The starting design is an antibody Fv that sits against a largely helical face of a DUF2249 domain-containing protein from Oxalobacteraceae. Every structure and binding outcome here is a computed prediction, with no assay behind it.

Target: MRTSTPADDPLQWPATLLDVGGLEAPEPMVRILEALDTLPERGSLRVLIDREPHPLYRVLERYEFRHRTCPTGDGRYELLIWQVPLSSAA

Starting design: VH: EVQLQQSGPELVKPGASVKMSCKASGYLFTQLRMHWVKQKPGQGLEWIGYIDPRKDTTKYNEKFKGKATLTSDKSSSTAYMELSSLASEDSAVYYCARLRLSGALDYWGQGTLVTVSA VL: NIMMTQSPSSLAVSAGEKVTMSCKSSQSLYDAGEKINYLAWYQQKPGQSPKLLIYWASYRDSGVPDRFTGSGSGTDFTLTISSVQAEDLAVYYCHQSLSPHTFGGGTKLEIK

Numbering runs sequentially along the heavy chain (HC), light chain (LC) and target. HC L101, in CDR-H3, lies against target L33, L36, Y63 and F65, with a backbone hydrogen bond to D37. To one side, HC R54 reaches target E64, Q83, V84 and L86. To the other, LC W56 covers target M29, V30 and L33, while LC D31 and E34 form salt bridges with target R58.

We begin with HC L101→W, replacing the leucine on that central hydrophobic patch. It appears to impair predicted binding severely. No reliable pose emerges, so we can only infer that the indole is too bulky for the site.

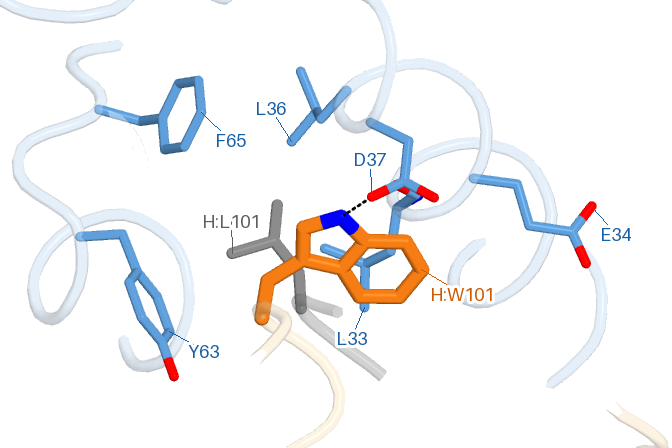
HC L101→W near target L33, L36, Y63 and F65, with the old side chain gray, the new one orange and target residues blue. Only one of the repeated predictions is pictured each time, with dashes for its possible hydrogen bonds; only those that persist from model to model count as bonds in the text.

The binder is next altered by HC R100→Y, at a CDR-H3 arginine resting on target D37. Its predicted grip is greatly loosened. Again the complex has no dependable pose; a rigid ring may be hard to accommodate beside this acidic stretch.

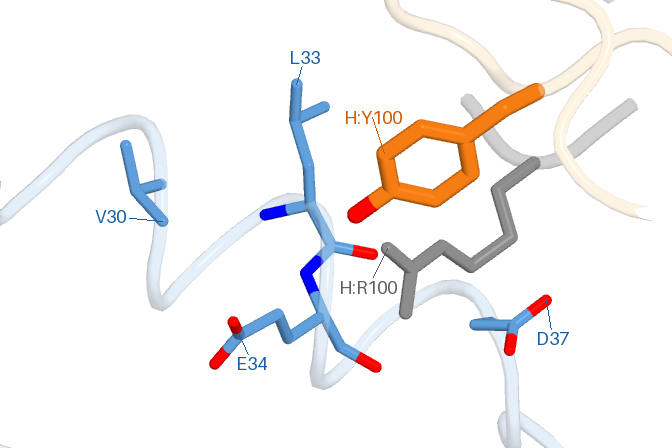
HC R100→Y beside target L33, E34 and D37.

HC R33→W changes a CDR-H1 residue that lies against target Y63. This substitution improves predicted binding and becomes the running best. The tryptophan keeps the Y63 contact, although HC R54 loses a hydrogen bond to target Q83. An indole probably makes a better partner for the tyrosine ring, and it removes a positive charge near target R62.

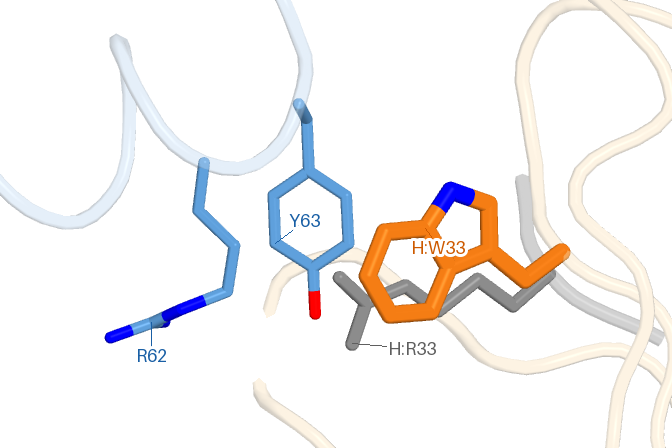
HC R33→W with target R62 and Y63.

Now we model LC Y59→I in CDR-L2, where the tyrosine touches target P26 and V30. It appears to enhance predicted binding greatly and is carried forward. Isoleucine keeps only V30, but LC W56 picks up P26, and LC E34 gains a salt bridge to target R58. The compact side chain may let the light chain seat more snugly.

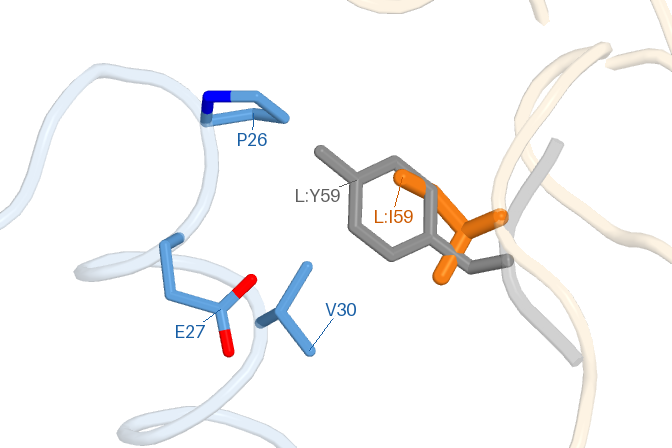
LC Y59→I near target P26, E27 and V30.

HC G103→R adds a side chain to a CDR-H3 position with no steady target contact. The predicted grip stays about as it was, and the running best stands. The arginine lands near the like-charged target R62, and LC E34 loses target R58, though neither makes an evident difference.

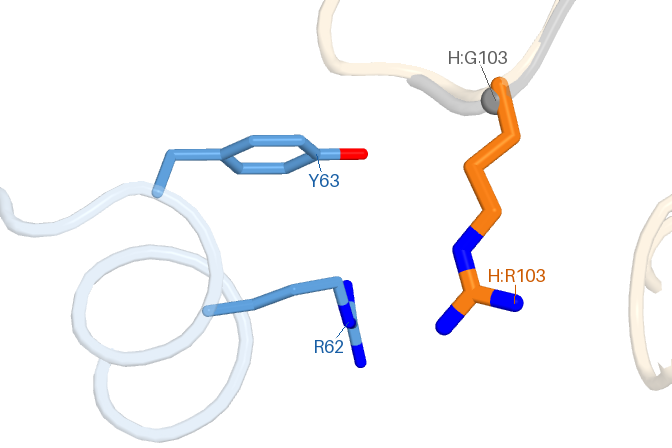
HC G103→R near target R62 and Y63.

HC R100→W replaces an arginine that, in the running best, forms salt bridges with target E34 and D37. It impairs predicted binding and is dropped. The indole contacts target L33, L36 and D37, but HC L101 loses its backbone hydrogen bond to D37 and HC R54 its salt bridge to E64. The ring seems to make room at its neighbors' expense.

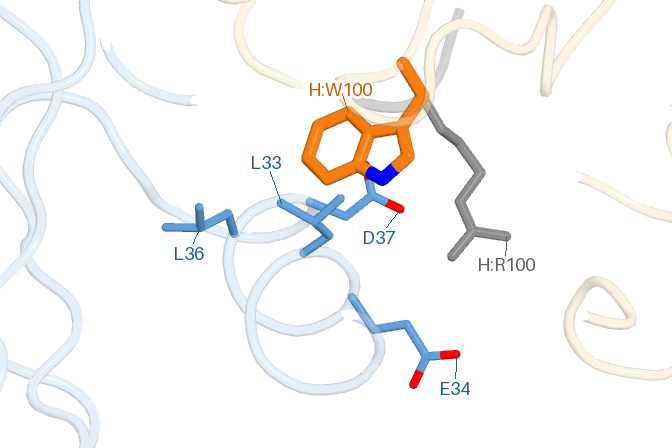
HC R100→W against target L33, E34, L36 and D37.

The next design combines HC W33→Y, R54→I and L101→I with LC G33→F. The heavy-chain residues hold target Y63, the E64 and Q83 region, and the central patch, respectively; the glycine grazes target P55. Predicted binding falls sharply. With no trustworthy pose and several major contacts changed together, no single substitution can be blamed.

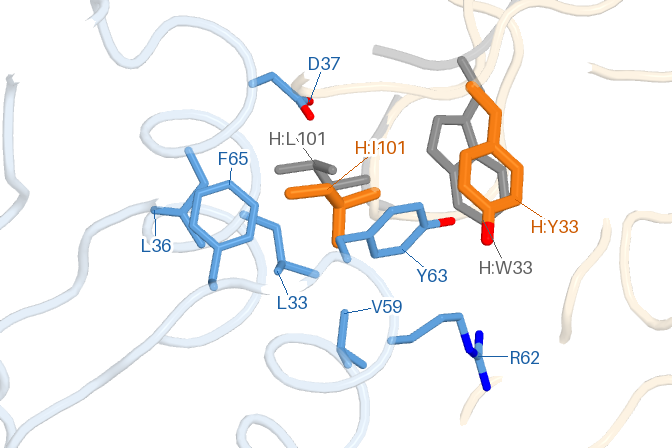
HC L101→I and W33→Y among target L33, L36, D37, R62, Y63 and F65.

Another combination is HC L28→I, L32→Y and K55→V with LC I36→L. HC L28 touches target E41 and HC K55 pairs with target E64, while HC L32 brushes target D37 and LC I36 brushes target M29 and V59. The modeled grip is much looser. No convincing pose is found, leaving the cause unresolved.

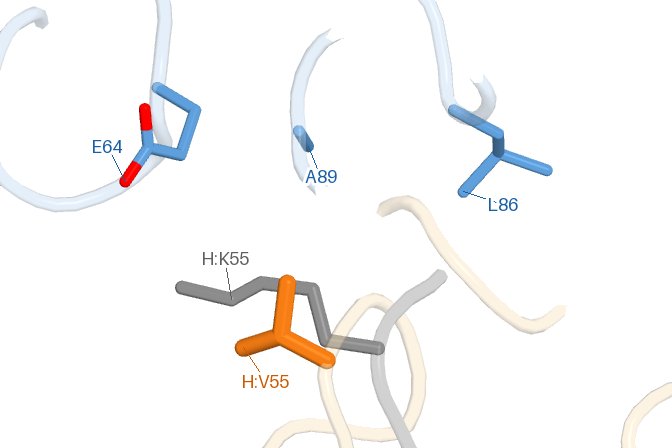
HC K55→V near target E64, L86 and A89.

HC R100→Y is worth a look on the present background, where the arginine bridges target E34 and D37. It impairs predicted binding severely. This time there is a pose: tyrosine contacts target L33 and hydrogen-bonds to the E34 backbone, while HC L101 loses its hold on D37. As with tryptophan, the ring seems to disturb the adjacent backbone hydrogen bond, though the contacts do not explain why tyrosine fares worse.

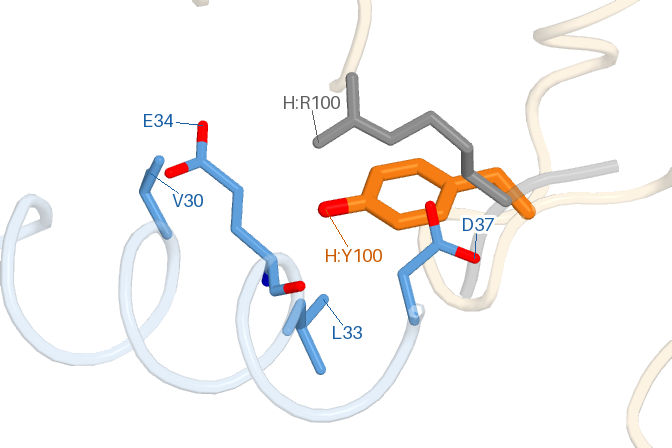
HC R100→Y with target V30, L33, E34 and D37.

Here we model HC L99→V and L101→F with LC Y55→N and I59→K. HC L101 fills the central patch and LC I59 sits on target V30; HC L99 just reaches target Y63, and LC Y55 skims target V30 and E34. Predicted binding appears far weaker. Phenylalanine keeps the patch except for L33, the lysine trades V30 for a salt bridge to target E34, and LC D31 and E34 both release target R58. These losses plausibly outweigh the new ion pair, but their effects cannot be separated.

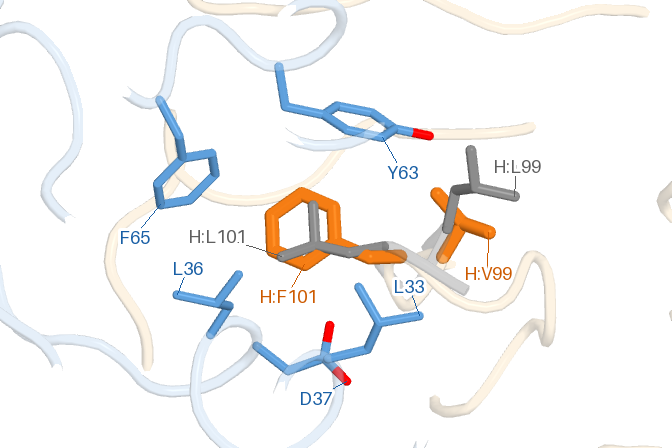
HC L101→F and L99→V near target L33, L36, D37, Y63 and F65.

HC S102→R lengthens a CDR-H3 residue in glancing contact with target L33. The predicted grip loosens. The new arginine lies along target L33 and E34 and pairs with D37, while HC R100 loses its salt bridges and LC W56 loses target P26. It probably crowds the loop while merely taking over a neighbor's acidic partner.

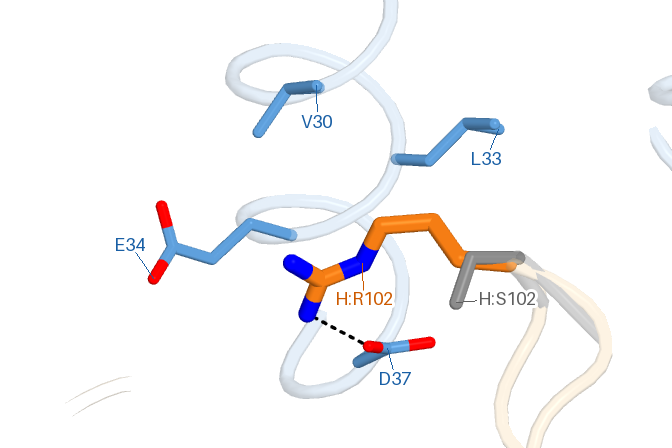
HC S102→R beside target L33, E34 and D37.

HC R100→D and L101→I come next, with LC I36→V and Y38→E. The heavy-chain pair engages target E34, D37 and the central patch; LC I36 lightly touches target M29 and V59, and LC Y38 target V59 and R62. The set badly impairs predicted binding, and no reliable pose results. An aspartate facing the target's acids could be repelled, but this design does not isolate it.

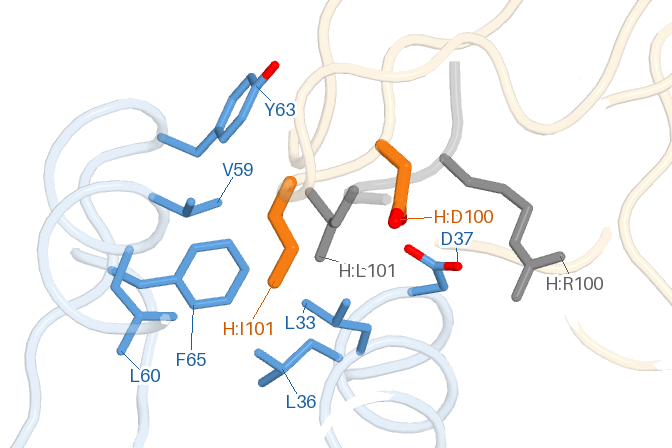
HC L101→I and R100→D near target L33, L36, D37, Y63 and F65.

We then model HC L99→G and L101→I with LC G33→E and Y55→E. Apart from HC L101 on its patch, these residues only graze the target: HC L99 at Y63, LC G33 at P55, and LC Y55 at V30 and E34. Predicted binding appears much weaker. Isoleucine keeps the leucine's contacts and LC E33 meets target P55, but LC E55 sits close to target E34 and D37. HC R100 loses its salt bridges, as does LC D31 with target R58. Repulsion between acids is a plausible contributor.

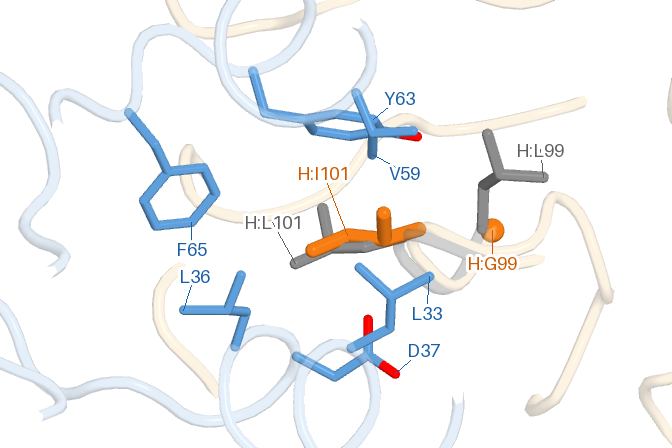
HC L101→I and L99→G around target L33, L36, D37, Y63 and F65.

HC R100→V shortens the side chain that pairs with target E34 and D37. The predicted grip is essentially unchanged, and the arginine stays. Valine still rests on D37, and HC L99 settles against target Y63. The salt bridges thus look dispensable, which suggests that the aromatic substitutions suffered from shape more than from lost charge.

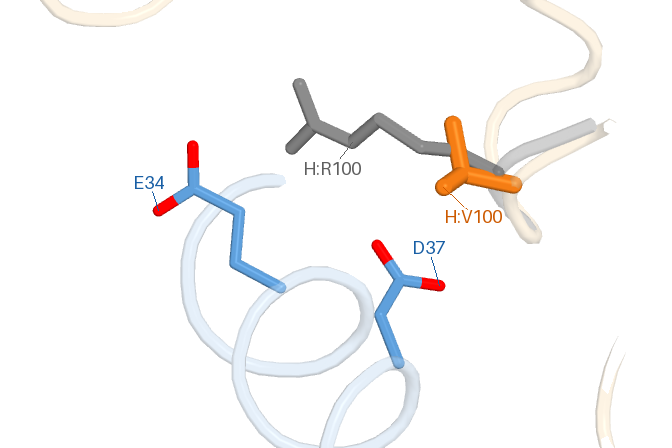
HC R100→V beside target E34 and D37.

HC L99→G, taken alone, removes a side chain that scarcely reaches target Y63. It hardly moves predicted binding and is not kept. Glycine makes no steady contact; HC L101 gains a backbone hydrogen bond to target Y63, and LC W56 loses target P26. This leucine seems to contribute little, so its removal alone is unlikely to explain the earlier combination.

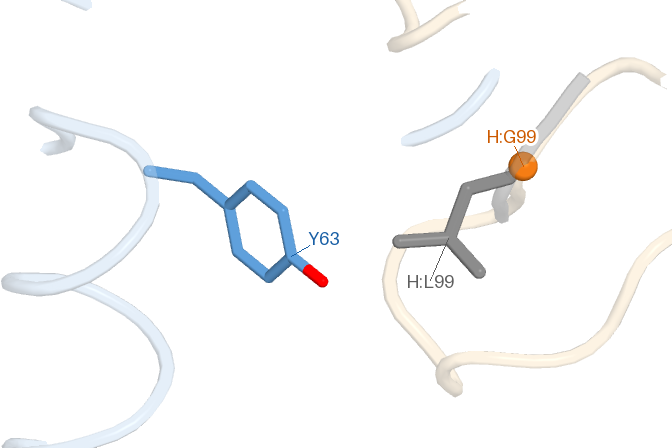
HC L99→G near target Y63.

Next we model HC Q31→R, K55→I and R100→K with LC I36→V. The glutamine hydrogen-bonds to the target L36 backbone, the lysine pairs with target E64, the arginine bridges target E34 and D37, and the isoleucine brushes target M29 and V59. Together they appear to enhance predicted binding, giving a new running best. HC R31 extends across target D37, L39, F65 and Q83, hydrogen-bonding to Q83 and the L39 backbone, and HC W33 adds target R62. HC K100 makes only glancing contact, while HC I55 and LC V36 make no steady contact. The long arginine is an attractive explanation, but it is never tested alone.

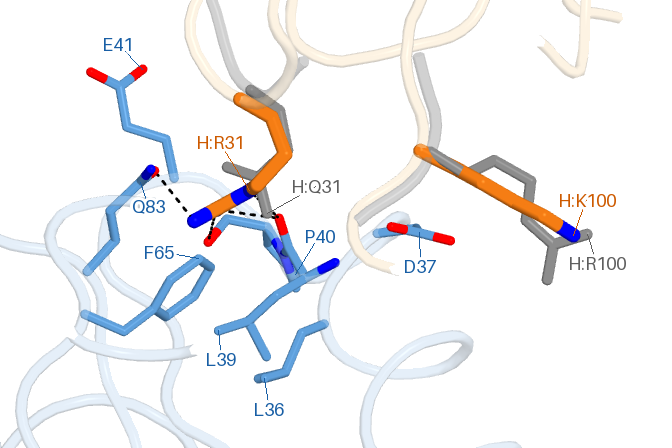
HC Q31→R and R100→K with target L36, D37, L39, F65 and Q83.

LC G33→Q alters the CDR-L1 glycine at the fringe of target P55. The predicted grip remains much the same, so glycine stays. Glutamine lies against target R58 and hydrogen-bonds to it, perhaps adding little because LC D31 and E34 already engage that arginine.

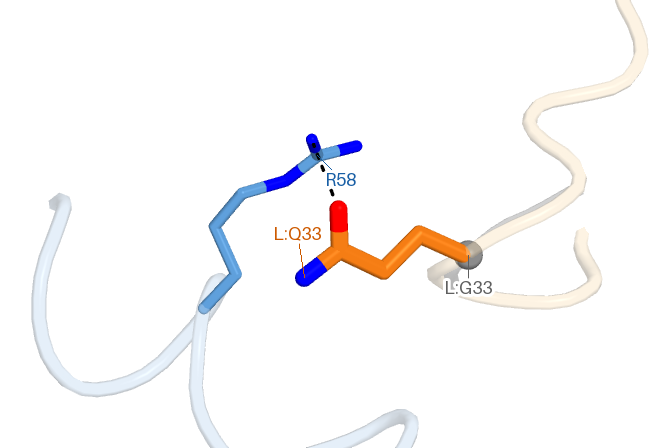
LC G33→Q beside target R58.

HC R54→H replaces the CDR-H2 arginine that pairs with target E64 and lies along Q83, V84 and L86. It doesn't appreciably move predicted binding and is not adopted. Histidine keeps this packing and the hydrogen bond to the V84 backbone, and hydrogen-bonds to E64, although HC D52 now sits near that acid. Packing and hydrogen bonding may matter more here than a full positive charge.

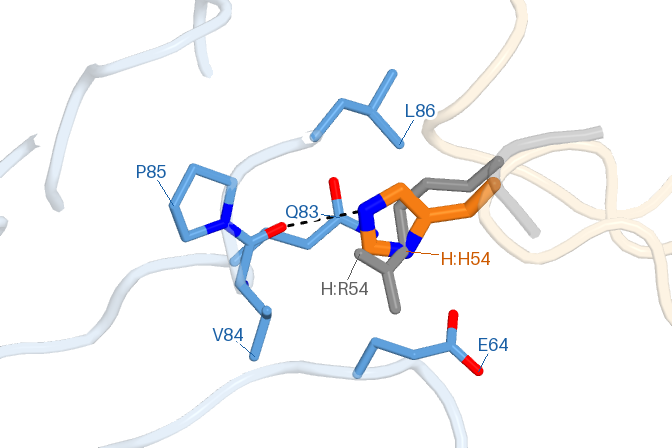
HC R54→H against target E64, Q83, V84 and L86.

The best design overall carries HC Q31→R, R33→W, K55→I and R100→K with LC I36→V and Y59→I. It is predicted to bind far better than the start, with a confidently modeled interface.

Final design: VH: EVQLQQSGPELVKPGASVKMSCKASGYLFTRLWMHWVKQKPGQGLEWIGYIDPRIDTTKYNEKFKGKATLTSDKSSSTAYMELSSLASEDSAVYYCARLKLSGALDYWGQGTLVTVSA VL: NIMMTQSPSSLAVSAGEKVTMSCKSSQSLYDAGEKVNYLAWYQQKPGQSPKLLIYWASIRDSGVPDRFTGSGSGTDFTLTISSVQAEDLAVYYCHQSLSPHTFGGGTKLEIK

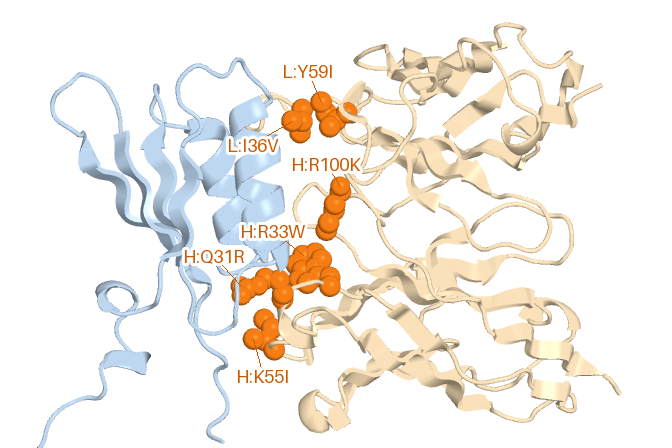
The whole final complex, with the target pale blue, the binder pale orange and side chains that differ from the start as orange spheres.

The predictions favor a hydrophobic center with well-fitted neighbors. Leucine at HC 101 covers target L33, L36, Y63 and F65, with its backbone bonded to D37; tryptophan is strongly disfavored there, while isoleucine and phenylalanine remain untested alone. Tryptophan is favored at HC 33 against target Y63 and R62, and isoleucine at LC 59 on target V30, beside LC W56.

Around that center, the models favor polar side chains that pack as well as hydrogen-bond: arginine or histidine at HC 54, and probably arginine at HC 31. The best design also keeps LC D31 and E34 paired with target R58. HC 100 accommodates arginine, valine or, in combination, lysine. The predictions argue against aromatic rings there, against arginine at HC 102 and, more tentatively, against acids facing target E34 and D37.